# Fitting a minibinder to a ferredoxin's helix and loop

How do you grip a surface that mixes greasy side chains, charges and exposed backbone? Each asks for different chemistry: nonpolar cover, an opposite charge or a well-aimed hydrogen bond. This site on a bacterial 2Fe-2S ferredoxin-type domain-containing protein presents all three to a 92-residue minibinder.

Target: MVLEEKEDIFRIVVQPYTASFDCGPNETLLQGSRRCGLTLFNNCQQGECGKCKVRIREGRVRLGSFMPSALSFEDLQADHTLACRSFPLSNLEIVAELTGWPEERHYSRPEENSSSNS

Starting binder: GPEEERRIQKMLMREVLKYLRKQAAKGNEAVKGYEVDEEDAEDAYEVTKEIFRRMYGEDEEPPAGQLFLIFAKNEKKIIKEVKRRKRERRAQ

Structure prediction before any mutation:
Amino acid sequence: MVLEEKEDIFRIVVQPYTASFDCGPNETLLQGSRRCGLTLFNNCQQGECGKCKVRIREGRVRLGSFMPSALSFEDLQADHTLACRSFPLSNLEIVAELTGWPEERHYSRPEENSSSNS
Amino acid sequence: GPEEERRIQKMLMREVLKYLRKQAAKGNEAVKGYEVDEEDAEDAYEVTKEIFRRMYGEDEEPPAGQLFLIFAKNEKKIIKEVKRRKRERRAQ
């Protein structure tokens, strides 16, 4: 029997722009934003520099490993996390910087060639 | 593995100790005048793990990032319990 599992897809709303992108539970917020064309501000992409820090207003994430210098207890207490090391566990509302001004309100993952679709 | 788990534990304890000493120096009411030591950091780690097990189940192994998040989100509750455990030890 063929298993066609629909991946959970979460909606990530980015304030203050009120723009949003789709992000699956097995990709980081940064990865999801890139795939959807609404790229969150970043630099090292490895949880070391802290440039991808965002603030969660609503929802939950699974936080992977990171350098404590990039994200302090004070940051976590103020609901900050690292977009490059966080996977969504629910729909999210975040406060973040984007690499450019959004032109649309909602960004979906484009289907990829070859893909990976079968 | 067990060595990576021990390394993660020591990293969390070090960061907890550094944080609590900073809060004591700032005059945080919960830890004001309190001499924070390594035993307090160890208690904080254990209490943090107990909270994780209550949330996710008795045999789930907590990821390092999740333990940091749990401590940060439950700081007041954890500090109260750490102080309670220290008082019980001193009452003897």

All structures and binding outcomes here are computed, and none has been measured. Each mutant is built on the running best and compared with it.

## 1. What does Q23R+E75Y do?

Result: It comes out ahead in the prediction and becomes the running best. On binder helix 3, E75 hydrogen-bonds to target Q77, which tyrosine only grazes. Binder G65 and K73, however, gain hydrogen bonds to the backbone of target L63 and Q77, respectively. Position 23, on helix 1, makes no lasting contact either way. Neither mutation can claim sole credit.

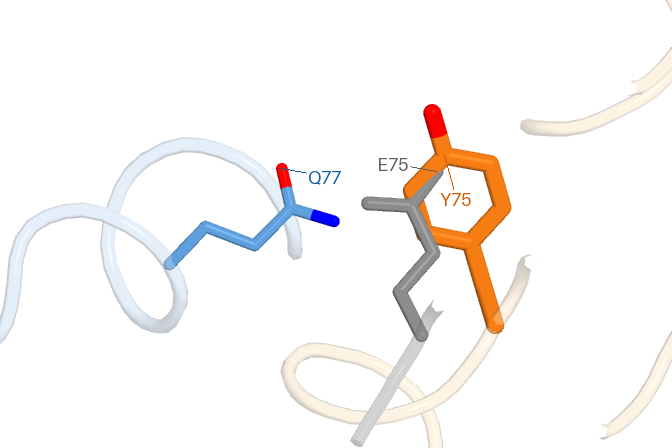
E75Y beside target Q77, with the old side chain gray, the new one orange and the target blue. These views use one predicted model apiece and draw its polar contacts as dashes; some don't hold up in repeat predictions, and the text doesn't count them.

## 2. How does F68Y+A72Y fare?

Result: Predicted binding is far worse. These helix 3 positions normally cover target F66, P68, F73 and L76. The mutant cannot be placed reliably, so crowding by the larger side chains is only an inference.

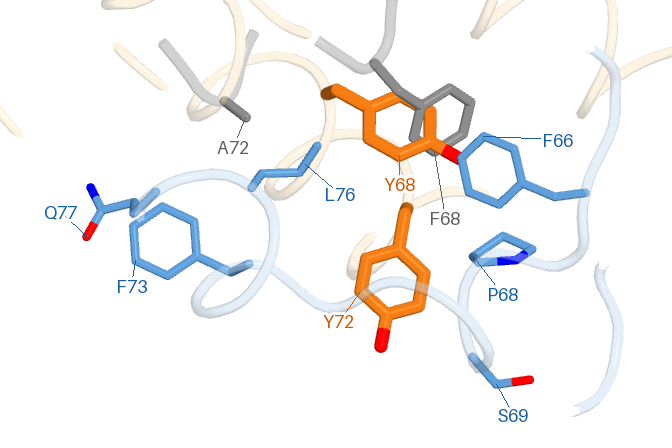
F68Y+A72Y among target F66, P68, F73, L76 and Q77.

## 3. What about V16G+K22N+Y75N?

Result: It falls far behind in the prediction, with no dependable binding geometry. Binder V16 rests against target F73, while K22 and Y75 only brush the target. Glycine may both remove nonpolar cover and loosen helix 1, though its effect is not isolated.

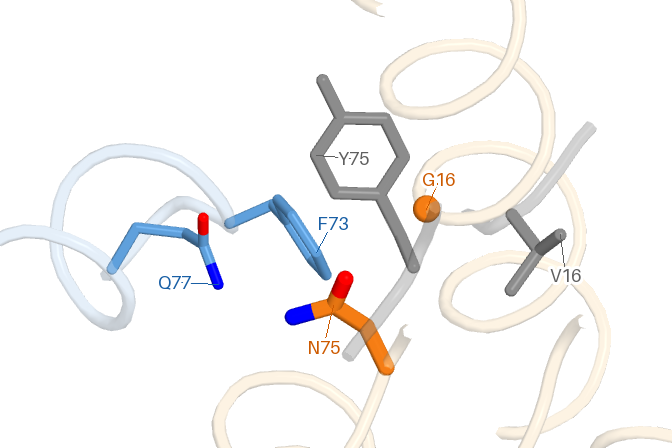
Y75N and V16G with target F73 and Q77.

## 4. What happens with P63S alone?

Result: This mutant is predicted to bind far worse and has no reliable placement. The binder's loop proline only skims target L63, so contacts do not explain the loss. Its rigidity may matter in this particular sequence.

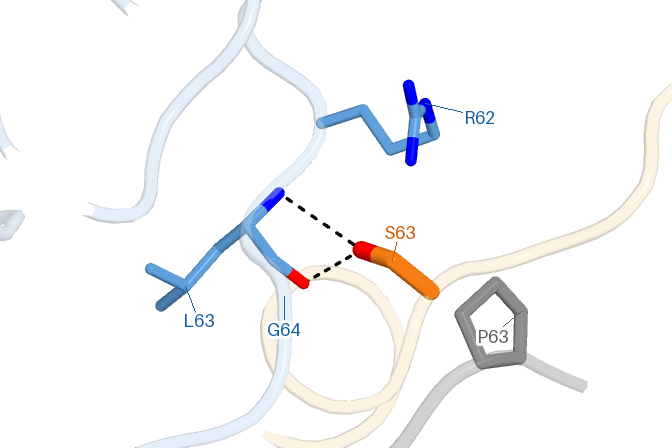
P63S near target R62, L63 and G64.

## 5. Where does A64S+Q66D+F68M land?

Result: Behind, in the prediction. On helix 3, D66 gains a salt bridge to target R62, and S64 grazes target S65 as alanine does. M68 keeps target F66 but loses P68 and F73, and binder helix 1 also sheds contacts with that pair. The lost packing may outweigh the new charge pairing.

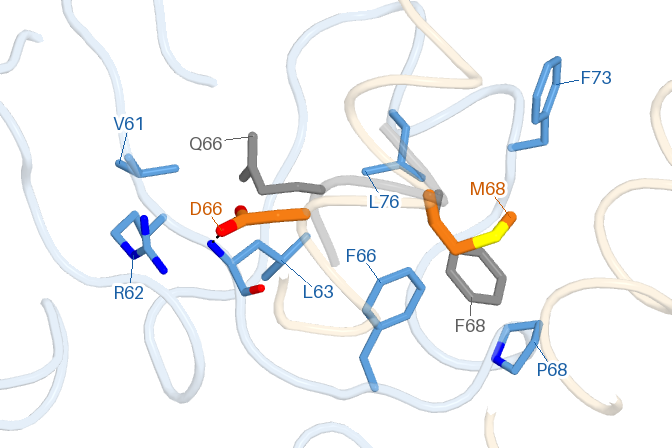
Q66D and F68M with target R62, L63, F66, P68 and F73.

## 6. What follows from L12S+E15R?

Result: Binding is predicted to be much worse, and no trustworthy complex emerges. On helix 1, L12 lies against target F73, and E15 against target P68 and F73. Losing leucine's nonpolar bulk or reversing glutamate's charge could each be responsible.

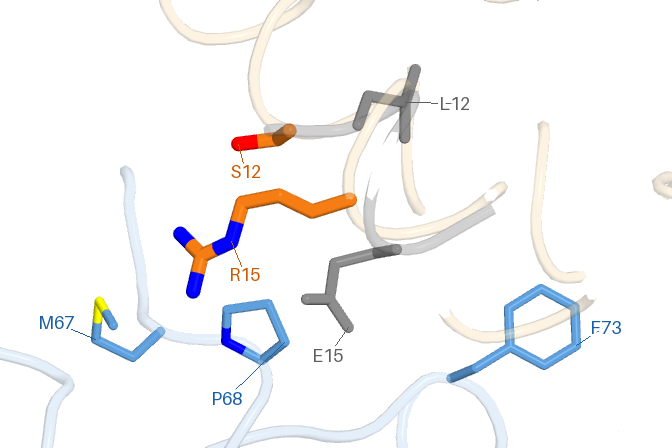
L12S+E15R beside target M67, P68 and F73.

## 7. How does A64K+G65Y+A72G compare?

Result: The prediction puts it far behind, without a settled orientation. Binder A64 and G65 sit by the target loop, where G65 bonds to L63's backbone, and binder A72 nestles against target F73 and L76. Added bulk could obstruct the loop, while glycine at 72 could weaken packing.

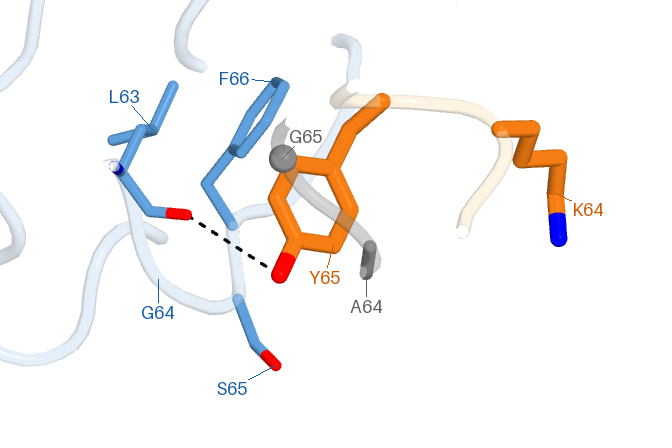
G65Y and A64K along target L63, G64, S65 and F66.

## 8. What does A64S do by itself?

Result: It is predicted to bind better and is carried forward. At the start of helix 3, serine lightly meets target G64 and F66 as well as S65, while binder G65's backbone bond shifts from target L63 to G64. A small polar side chain plausibly suits this exposed backbone.

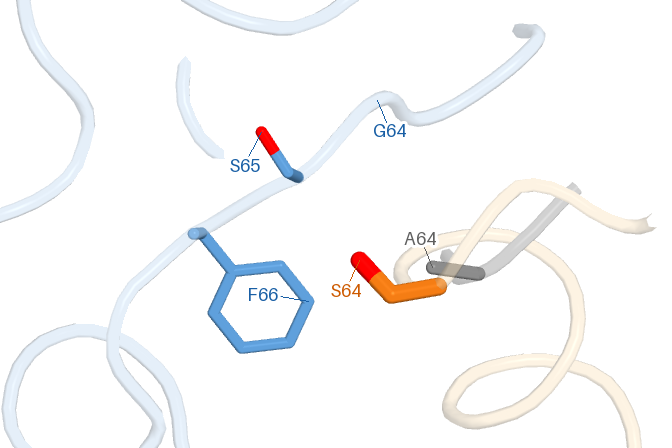
A64S beside target G64, S65 and F66.

## 9. How does E15R+P63S turn out?

Result: It trails far behind in the prediction, with no credible arrangement. Arginine replaces the glutamate lying across target P68 and F73, but P63S has already been costly alone, so the charge reversal cannot be singled out.

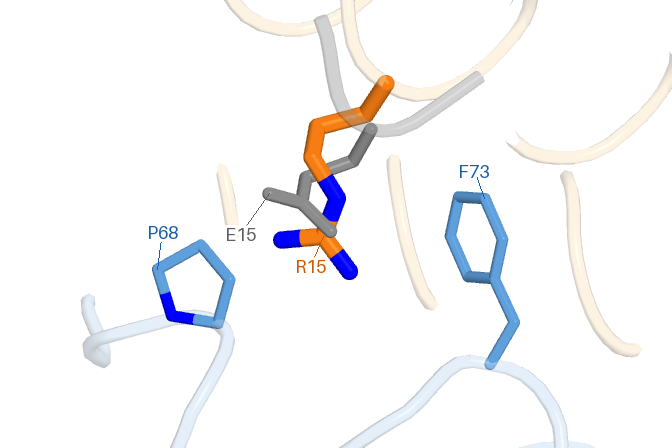
E15R with target P68 and F73.

## 10. What is the effect of L69S?

Result: Predicted binding worsens sharply, and the binder's placement becomes uncertain. L69, on helix 3, leans against target L76. Serine is probably too short and polar to replace that leucine-to-leucine contact.

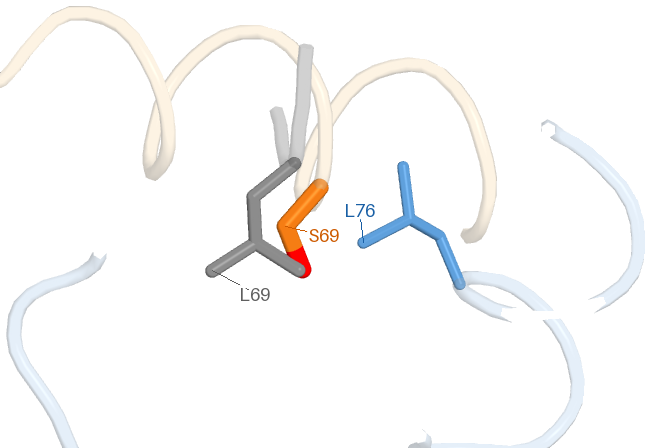
L69S opposite target L76.

## 11. What comes of V16I+Q66E?

Result: The prediction is about level, so the running best stays. Isoleucine covers target F73 as valine does. E66 loses glutamine's contact with target R62 and a hydrogen bond to target L63, but keeps the backbone-to-backbone bond there. Those preserved contacts may be enough.

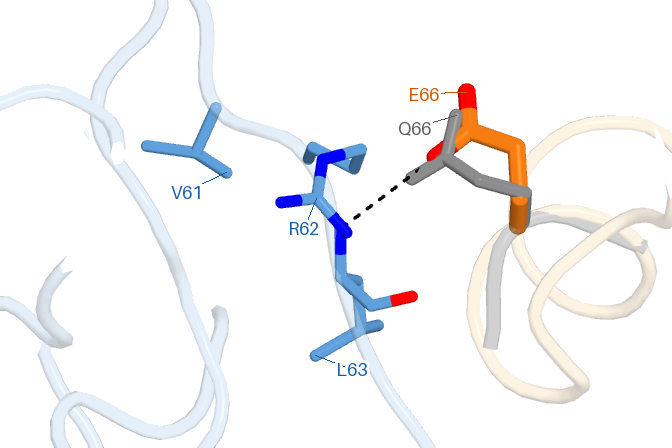
Q66E beside target V61, R62 and L63.

## 12. How does E15F+G65F+A72W perform?

Result: It is predicted to bind far worse, with no convincing fit. Large rings replace residues that meet target P68 and F73 (binder E15), G64 (binder G65), and F73 and L76 (binder A72). Crowding at the two small positions is plausible but unproven.

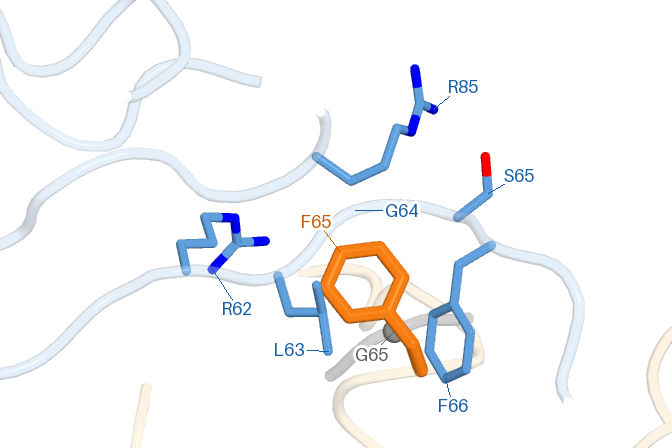
G65F, with the mutant laid onto the earlier design's pose, near target R62 through F66 and R85.

## 13. And F71L+K73Q?

Result: This pair comes out far behind in the prediction and cannot be positioned with confidence. On helix 3, F71 contacts target F73, while K73 forms a salt bridge with target D79. The mutations remove a ring and a charge together, and either could matter.

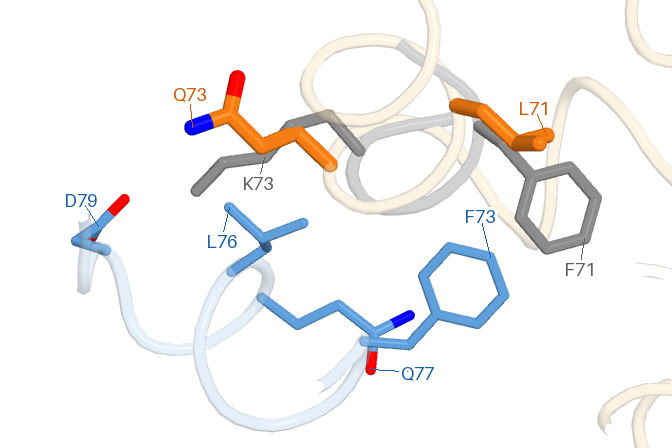
F71L+K73Q with target F73, L76, Q77 and D79.

## 14. Where does P63S+Q66D+Y75W stand?

Result: It moves ahead in the prediction and becomes the running best. S63 hydrogen-bonds to target L63's backbone, and D66 forms a salt bridge with target R62. Binder Y56 and E60 also engage that arginine, and binder S64 bonds to target F66's backbone. W75, like tyrosine, only grazes target Q77.

P63S is costly alone in mutant 4, so its effect appears to depend on its neighbors. The gain belongs to the combination.

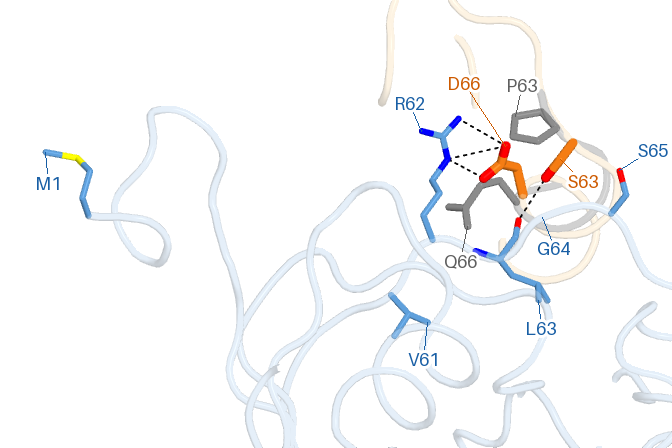
Q66D and P63S near target R62, L63, G64 and S65.

## 15. What does E4H+S64I+G65R bring?

Result: Much worse predicted binding. I64 loses serine's bond to target F66's backbone, and H4, on helix 1, loses a faint contact with target S65. R65 reaches target L63 and F66, but binder Y56 and E60 release target R62, and binder S63 loses its hydrogen bond. Larger side chains may disrupt this polar network.

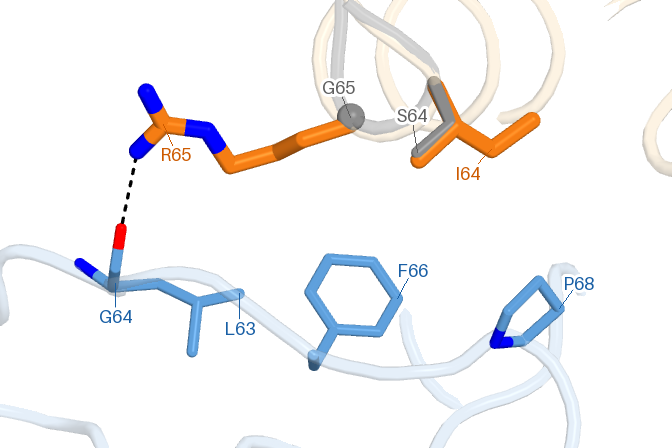
G65R and S64I near target L63, G64, F66 and P68, with the old binder laid onto the new pose.

## 16. How does F68Q compare?

Result: Predicted binding is essentially unchanged, and the mutation is not kept. Glutamine still meets target F66 and F73, though not P68. Binder L69 gains target L63, while binder L12 and S64 lose contacts. A ring is apparently not essential here.

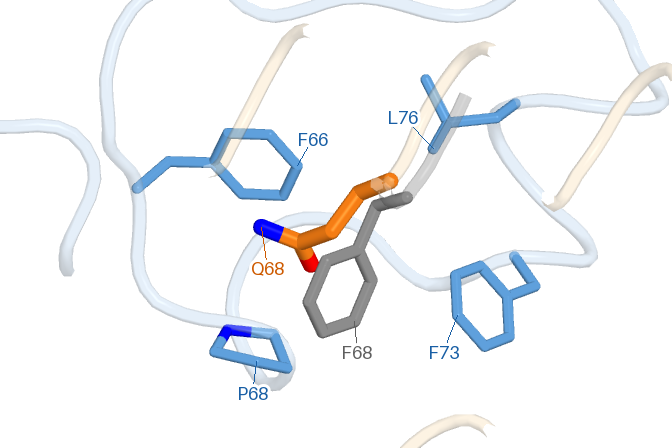
F68Q among target F66, P68, F73 and L76.

## 17. What happens with W75S?

Result: It drops far behind in the prediction. Both side chains merely brush target Q77, so direct contacts do not explain this. Elsewhere, binder L12 and V16 lose target F73, and binder Y19 loses target E74, despite new contacts around target R62. Tryptophan's bulk may help hold helix 1 in place.

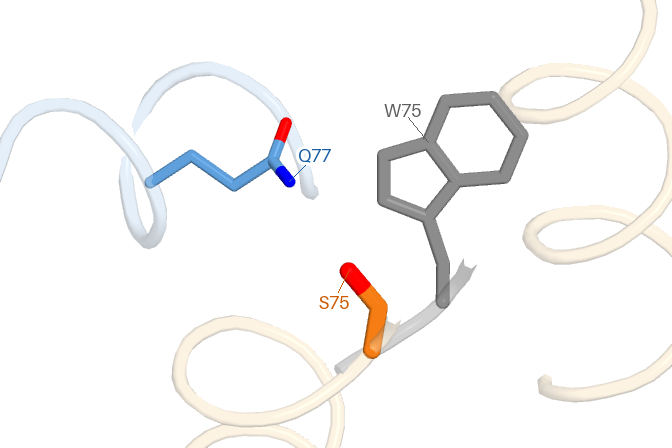
W75S beside target Q77.

## What this target wants

The overall best is mutant 14, predicted to bind far better than the start. It carries Q23R+P63S+A64S+Q66D+E75W.

Final binder: GPEEERRIQKMLMREVLKYLRKRAAKGNEAVKGYEVDEEDAEDAYEVTKEIFRRMYGEDEEPSSGDLFLIFAKNWKKIIKEVKRRKRERRAQ

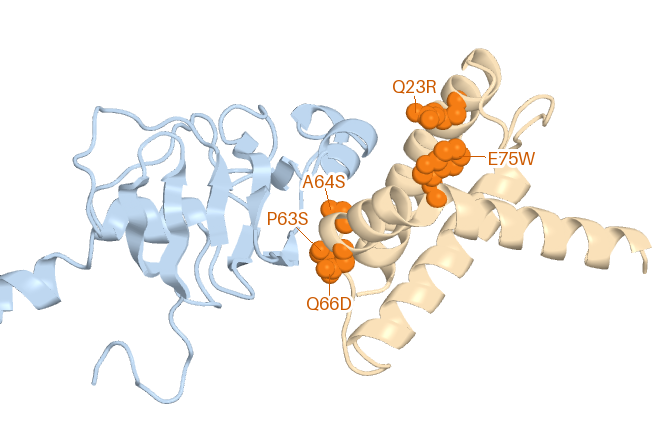
The final complex, with the target pale blue, the binder pale orange and side chains that differ from the start as orange spheres.

The predictions favor a largely nonpolar cradle for target F73, formed by binder L12, E15, V16, Y19, F68, F71 and A72, with M11 against target P68 and L69 against target L76. Isoleucine at binder position 16 and glutamine at 68 appear tolerable. At the rim, binder K22 and K73 pair with target E74 and D79.

Along the target loop, they favor small residues that hydrogen-bond to backbone (binder S63, S64 and G65), together with acidic E60 and D66 facing target R62. Binder position 75 seems to suit a large aromatic despite little direct contact.

The predictions argue against serine at binder positions 69 or 75, and against P63S without its accompanying mutations. Bulk at 64, 65 or 72 and arginine at 15 also look risky, though that evidence comes only from combined mutations.